The target is a winged helix-turn-helix domain-containing protein from Enterobacteriaceae.

Target sequence: MVFVIDNRVFYRSEDGAIWPSGDEGSTVILTLTMNRLLTCLLEKHGQVLTRNELLDNVWDAHGLRSSSHTLNKYISELRKHFVQFGITDECITTVPRVGFMFNSDIDVRDITESTIADGRLKEDEESERLC

Starting minibinder: MSIYSFLDDLGMAEIIEELEYRMPLFGRRGDEELLRRLKRLMRKVLREKAAEYRRIKDPELKREFEEEYRRAAEILESQ

All structures and binding changes described here are computed predictions, not measurements.

## Candidate 1: p.Asp9Glu/p.Glu18Pro

Binder Asp9 forms a salt bridge with target Lys73, while binder Glu18, in helix 1, rests against target Thr31 and Leu32 and hydrogen-bonds to the Leu32 backbone. The variant is predicted to bind far less avidly than the starting design, which remains the incumbent. No reliable bound arrangement emerges. Proline could both distort the helix and remove the hydrogen bond, but neither substitution is tested alone.

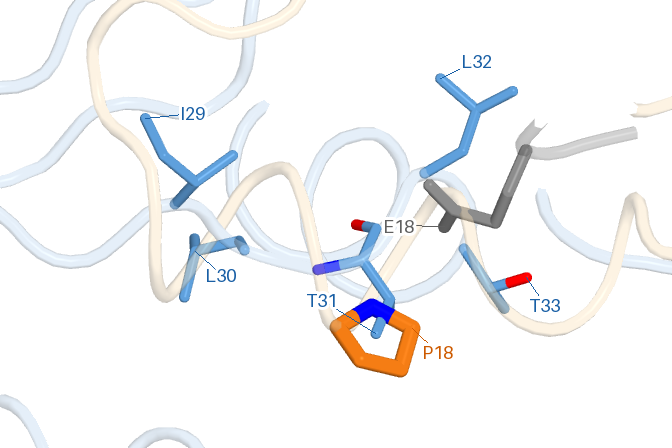
Binder p.Glu18Pro is overlaid on the earlier pose near target Thr31 and Leu32, with the old side chain gray, the new one orange and target residues blue. Here and below, any dashes link polar atoms that lie close in one sampled model; some don't hold up in repeat predictions, and the text doesn't count them.

## Candidate 2: p.Glu77Ala

Binder Glu77, in helix 3, has no stable contact with the target. With p.Glu77Ala, predicted binding suffers greatly. The binder can no longer be placed with confidence, which the contacts do not explain.

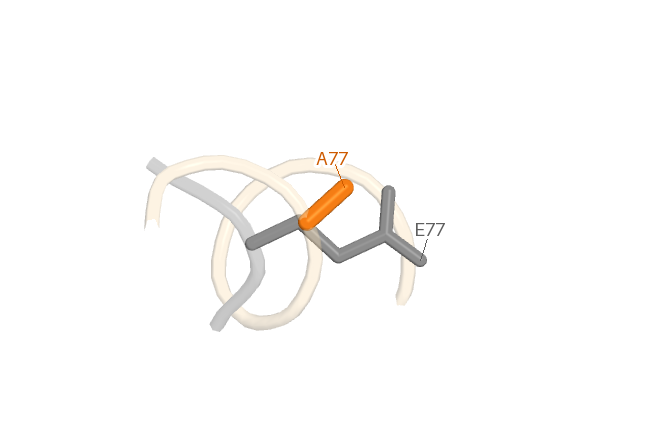
Binder p.Glu77Ala is shown, with no target residue close enough to draw.

## Candidate 3: p.Tyr4Gln

Tyr4, in the binder's N-terminal loop, lies against target Ile29. Consider p.Tyr4Gln, which tends to leave predicted binding alone and is not kept. Glutamine contacts target Val28 instead, and hydrogen bonds from binder Ile3 to target Ile29 and binder Ser5 to target His81 disappear. The loop appears to tolerate some rearrangement.

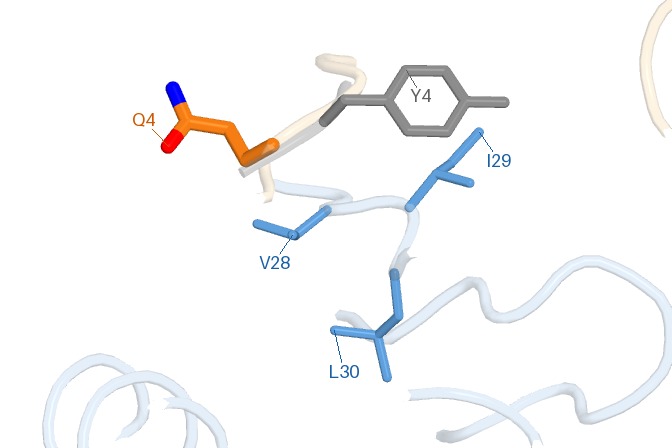
Binder p.Tyr4Gln is shown beside target Val28, Ile29 and Leu30.

## Candidate 4: p.Ala13Phe/p.Glu17Pro

Binder Ala13 grazes target Leu64, and binder Glu17 contacts target Leu32 and pairs with target Arg36. Introducing these substitutions is expected to lower binding sharply, so the incumbent stays. The predicted complex is too uncertain to interpret. A helix disrupted by proline and a lost salt bridge are plausible causes, though the bulky phenylalanine may contribute.

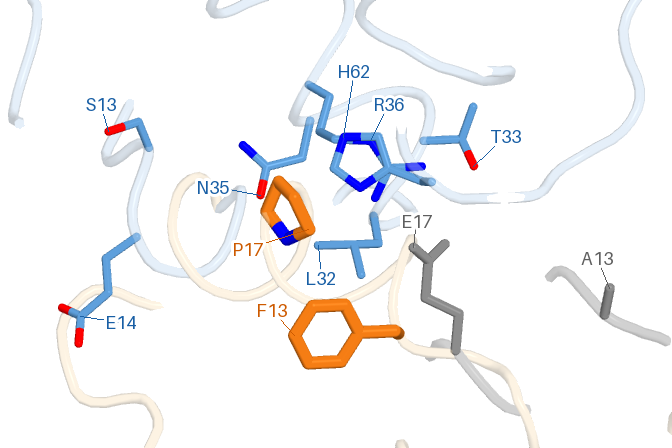
Binder p.Ala13Phe/p.Glu17Pro is overlaid on the earlier pose near target Leu32, Arg36 and His62.

## Candidate 5: p.Glu18Leu

This substitution changes only binder Glu18, which touches target Thr31 and Leu32 and bonds to the latter's backbone. According to the prediction, the variant binds far worse than the incumbent, and it is dropped. It has no dependable placement on the target. Leucine suits a helix but its side chain cannot hydrogen-bond, which suggests that the polar contact matters.

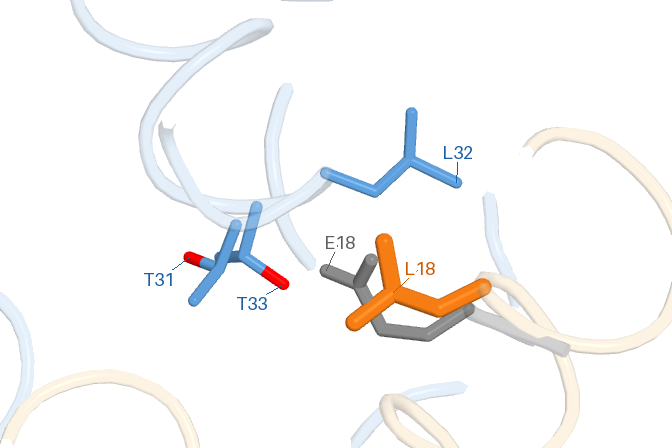
Binder p.Glu18Leu is overlaid on the earlier pose near target Thr31, Leu32 and Thr33.

## Candidate 6: p.Phe26Glu

Binder Phe26, in helix 1, makes no lasting target contact. The p.Phe26Glu variant is predicted to bind more avidly than the incumbent, and replaces it.

Glutamate makes no lasting contact either, so its effect is probably indirect. Binder Ser5 gains a backbone hydrogen bond with target Ile29, binder Glu14 a hydrogen bond to target Trp59, and binder Glu64 a salt bridge with target Arg65. Binder Met1 and Glu18 lose their packing against target Thr27 and Leu32, respectively.

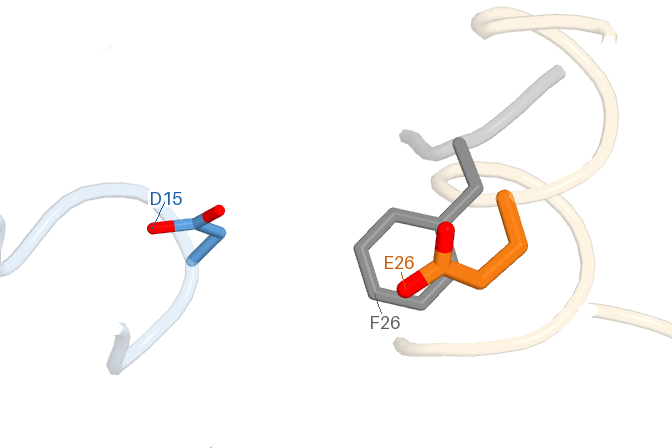
Binder p.Phe26Glu is shown with target Asp15.

## Candidate 7: p.Glu33Arg

Binder Glu33, in helix 2, has no consistent partner on the target. With p.Glu33Arg, predicted binding is essentially unaffected, and the incumbent stays. Arginine also finds no partner, which may be why reversing the charge matters so little.

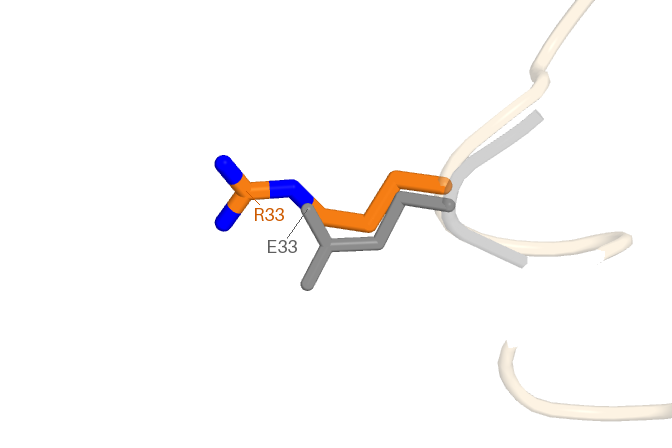
Binder p.Glu33Arg is shown, with no target residue within drawing range.

## Candidate 8: p.Ile3Pro

Binder Ile3 leans on target Ile29, and their backbones share a hydrogen bond. Consider p.Ile3Pro, which greatly worsens predicted binding and is discarded. No trustworthy complex results. Proline restricts backbone geometry and may suit this version of the loop poorly, but there are no contacts to confirm that.

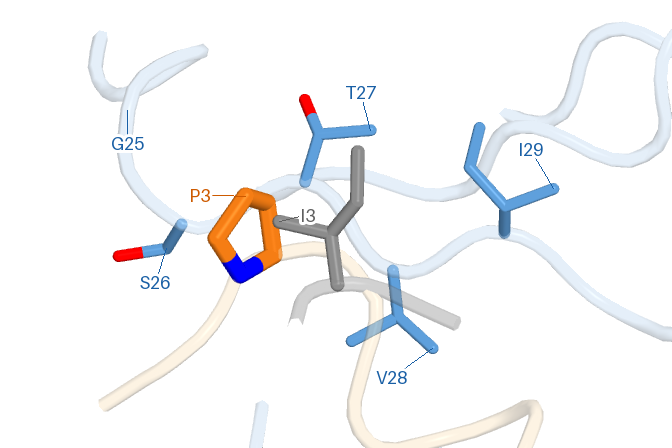
Binder p.Ile3Pro is overlaid on the earlier pose near target Thr27, Val28 and Ile29.

## Candidate 9: p.Ile3Pro/p.Ser5Pro/p.Glu26Tyr

Binder Ile3 and Ser5 both make backbone hydrogen bonds with target Ile29, Ser5 also bonds to target His81, and binder Glu26 has no regular partner. Introducing all three substitutions is expected to raise binding, making this the incumbent.

Binder Pro3 keeps both the packing and the backbone bond with target Ile29, presumably through its carbonyl, since proline has no amide hydrogen. Binder Pro5 meets target Val28, and binder Tyr26 brushes target Ile29. Binder Glu18 again packs against target Leu32, while target Glu14 gains packing from binder Leu25 and a salt bridge from binder Arg29. The binder loop loses packing against target Lys73 and Tyr74.

The effect of p.Ile3Pro evidently depends on context. The two prolines may together hold the loop in a useful shape, but no single substitution can take the credit.

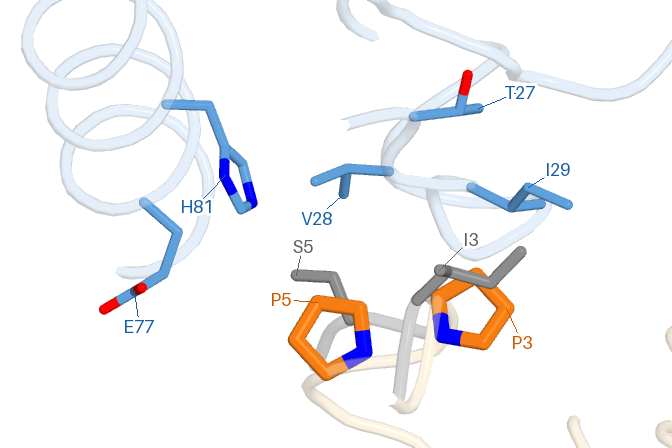
Binder p.Ile3Pro/p.Ser5Pro is shown with target Val28, Ile29 and His81.

## Candidate 10: p.Glu17Arg

Binder Glu17 lies against target Leu32 and forms a salt bridge with target Arg36. According to the prediction, p.Glu17Arg binds worse than the incumbent, which stays. Arginine reaches the backbone of target His62 with a hydrogen bond and contacts target Leu64, while binder Asp9 loses its bridge to target Lys73. The new contacts apparently cannot repay the loss of an acidic partner for target Arg36.

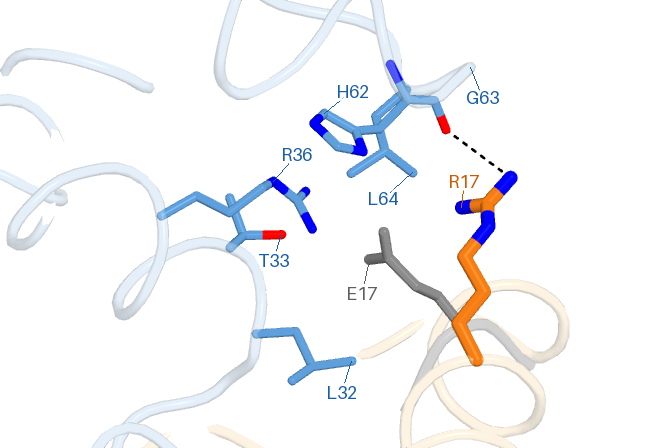
Binder p.Glu17Arg is shown with target Arg36, His62 and Leu64.

## Candidate 11: p.Phe6Leu/p.Glu17Arg/p.Glu18Asp

Binder Phe6 touches target Met34 and Glu77, while binder Glu17 and Glu18 together engage target Thr31, Leu32 and Arg36. The variant is predicted to bind far less avidly than the incumbent and is set aside.

The binder shifts position. Its Leu6 only grazes target Lys73, its Arg17 bonds to the target His62 backbone, and its Asp18 keeps the packing and hydrogen bond with target Leu32. Binder Tyr26 engages target Asp15, and binder Leu34 replaces binder Tyr4 against target Ile29. Arginine, unfavorable alone, probably contributes, and the shorter aspartate may add strain.

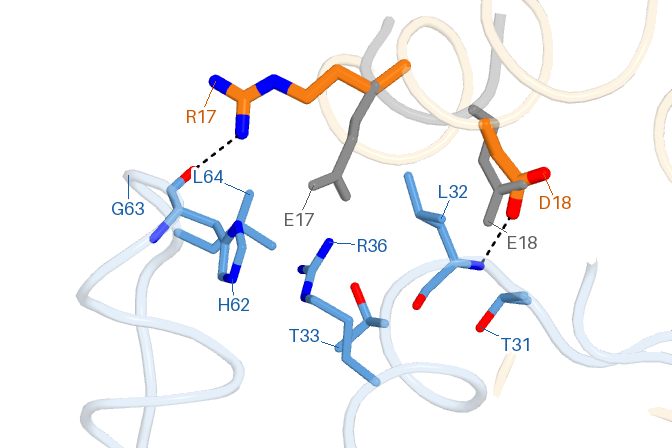
Binder p.Glu17Arg/p.Glu18Asp is shown with target Leu32, Arg36 and His62.

## Candidate 12: p.Met1Gln/p.Phe6Gly

Binder Met1 now lacks a stable target contact, and binder Phe6 sits against target Met34 and Glu77. With this pair, predicted binding improves, and both substitutions are carried forward. Binder Gln1 remains unengaged, and binder Gly6 just skims target Thr31. No new contact explains the gain, though losing the ring or gaining flexibility might let the loop settle better.

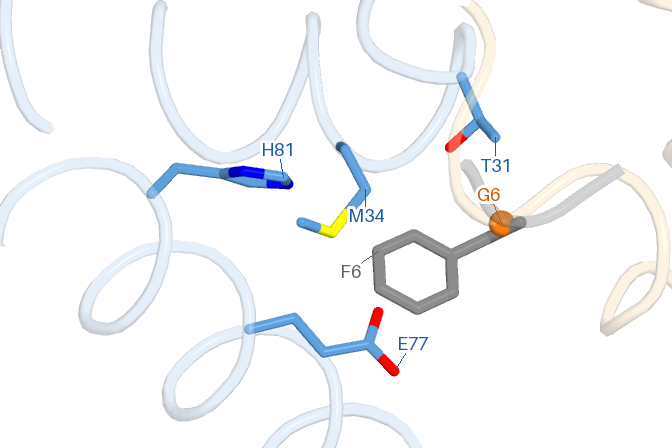
Binder p.Phe6Gly is shown with target Thr31, Met34 and Glu77.

## Candidate 13: p.Tyr4Leu/p.Pro5Phe/p.Leu10His

Binder Tyr4 contacts target Ile29, binder Pro5 target Val28 and His81, and binder Leu10 target Thr31. Consider the three substitutions together, which tend to worsen predicted binding and are not adopted. Binder Leu4 and Phe5 keep the same partners, while binder His10 both touches and hydrogen-bonds to target Thr31 and Tyr74. Extra contacts need not help: losing proline's rigidity or partly burying a polar histidine may outweigh them.

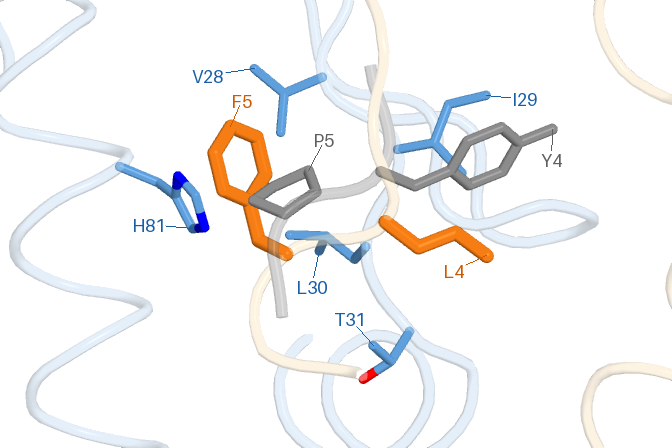
Binder p.Tyr4Leu/p.Pro5Phe is shown with target Val28, Ile29 and His81.

## Candidate 14: p.Asp9Glu/p.Glu14Pro

Binder Asp9 pairs with target Lys73, close to the like charge of target Glu77. Binder Glu14 contacts target Thr33 and Leu64 and hydrogen-bonds to target Trp59. Introducing these substitutions is expected to lower binding steeply, leaving the incumbent in place.

The binder moves, its Glu9 barely reaching target Arg65 and Lys73 and its Pro14 retaining only target Leu64. Binder residues 3 to 5 release target Val28 and Ile29, with Tyr4 moving to target Thr31. Proline may disturb helix 1, but p.Asp9Glu, never tested alone, could share the blame.

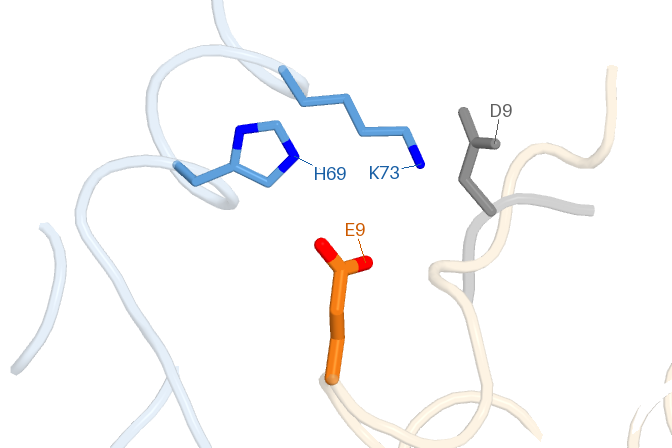
Binder p.Asp9Glu is shown near target His69 and Lys73, with the earlier binder overlaid on the new pose.

## Candidate 15: p.Tyr4Phe

Binder Tyr4 rests on target Ile29, and this substitution removes only its hydroxyl. According to the prediction, the variant binds better than the incumbent and succeeds it. Phenylalanine keeps that contact, while binder Leu25 loses its packing against target Glu14. A wholly nonpolar ring may suit isoleucine better, although the earlier tolerance of glutamine suggests that hydrophobicity is only part of the explanation.

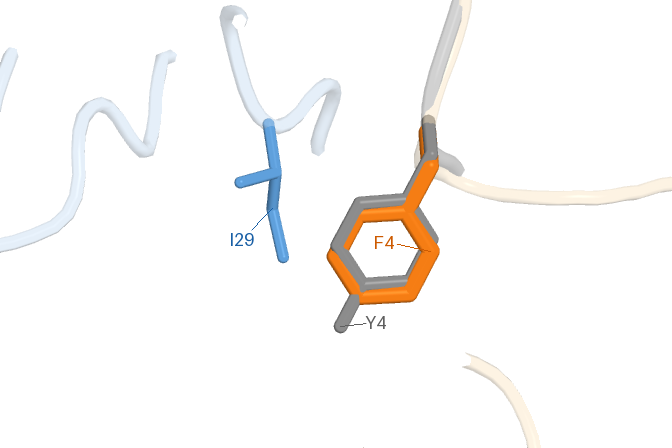
Binder p.Tyr4Phe is shown beside target Ile29.

## Candidate 16: p.Tyr21Trp/p.Leu25Lys/p.Tyr26Asn

Binder Tyr21 hydrogen-bonds to the target Glu14 backbone and lies against target Leu32. Binder Leu25 brushes target Glu14 and Asp15, and binder Tyr26 grazes target Ile29. The variant is predicted to bind far less avidly than the incumbent and is not retained.

Binder Trp21 contacts target Asp15, Leu32 and Asn35 without the hydrogen bond, and binder Lys25 and Asn26 find no lasting partners. Binder Leu34 also loses target Ile29, and binder Glu64 its bridge to target Arg65. Losing the Tyr21 hydroxyl is a plausible cause, though not an isolated one.

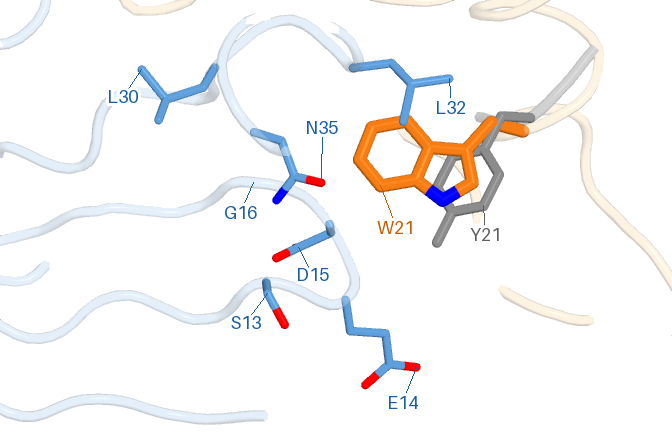
Binder p.Tyr21Trp is shown with target Glu14, Asp15, Leu32 and Asn35.

## What the predictions favor

The best design is candidate 15, carrying p.Met1Gln/p.Ile3Pro/p.Tyr4Phe/p.Ser5Pro/p.Phe6Gly/p.Phe26Tyr. Its interface is confidently modelled, and it is predicted to bind far better than the starting design.

Final sequence: QSPFPGLDDLGMAEIIEELEYRMPLYGRRGDEELLRRLKRLMRKVLREKAAEYRRIKDPELKREFEEEYRRAAEILESQ

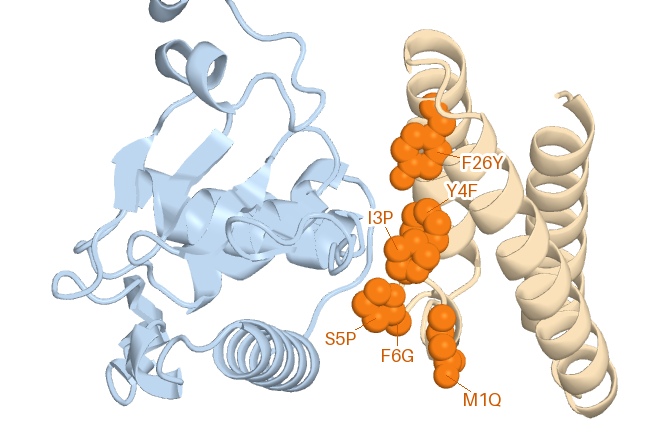
The final complex has the target in pale blue and the binder in pale orange, with side chains that differ from the start as orange spheres.

In binder helix 1, the predictions favor side chains that hydrogen-bond to the target's backbone: Glu18 to target Leu32, Tyr21 to target Glu14, and Arg22 to target Asp15 and Leu30. Complementary charges accompany them, with binder Glu17, Arg29 and Glu64 pairing with target Arg36, Asp15 and Arg65, respectively. Binder Leu10, Glu14 and Leu34 add packing against target Thr31, Leu64 and Ile29, in that order. Binder positions 22, 29, 34 and 64 are never varied, so their roles rest on modelled contacts alone.

Along target Val28 and Ile29, the favored binder loop has a nonpolar ring at position 4, flanked by prolines and followed by glycine, although the prolines and glycine are supported only in combinations. The predictions disfavor arginine at binder position 17, leucine at 18, and the tested combinations that put proline into helix 1 or replace Tyr21. They also caution against assuming that residues without target contacts are free to change, since substitutions at binder positions 26 and 77 both alter predicted binding.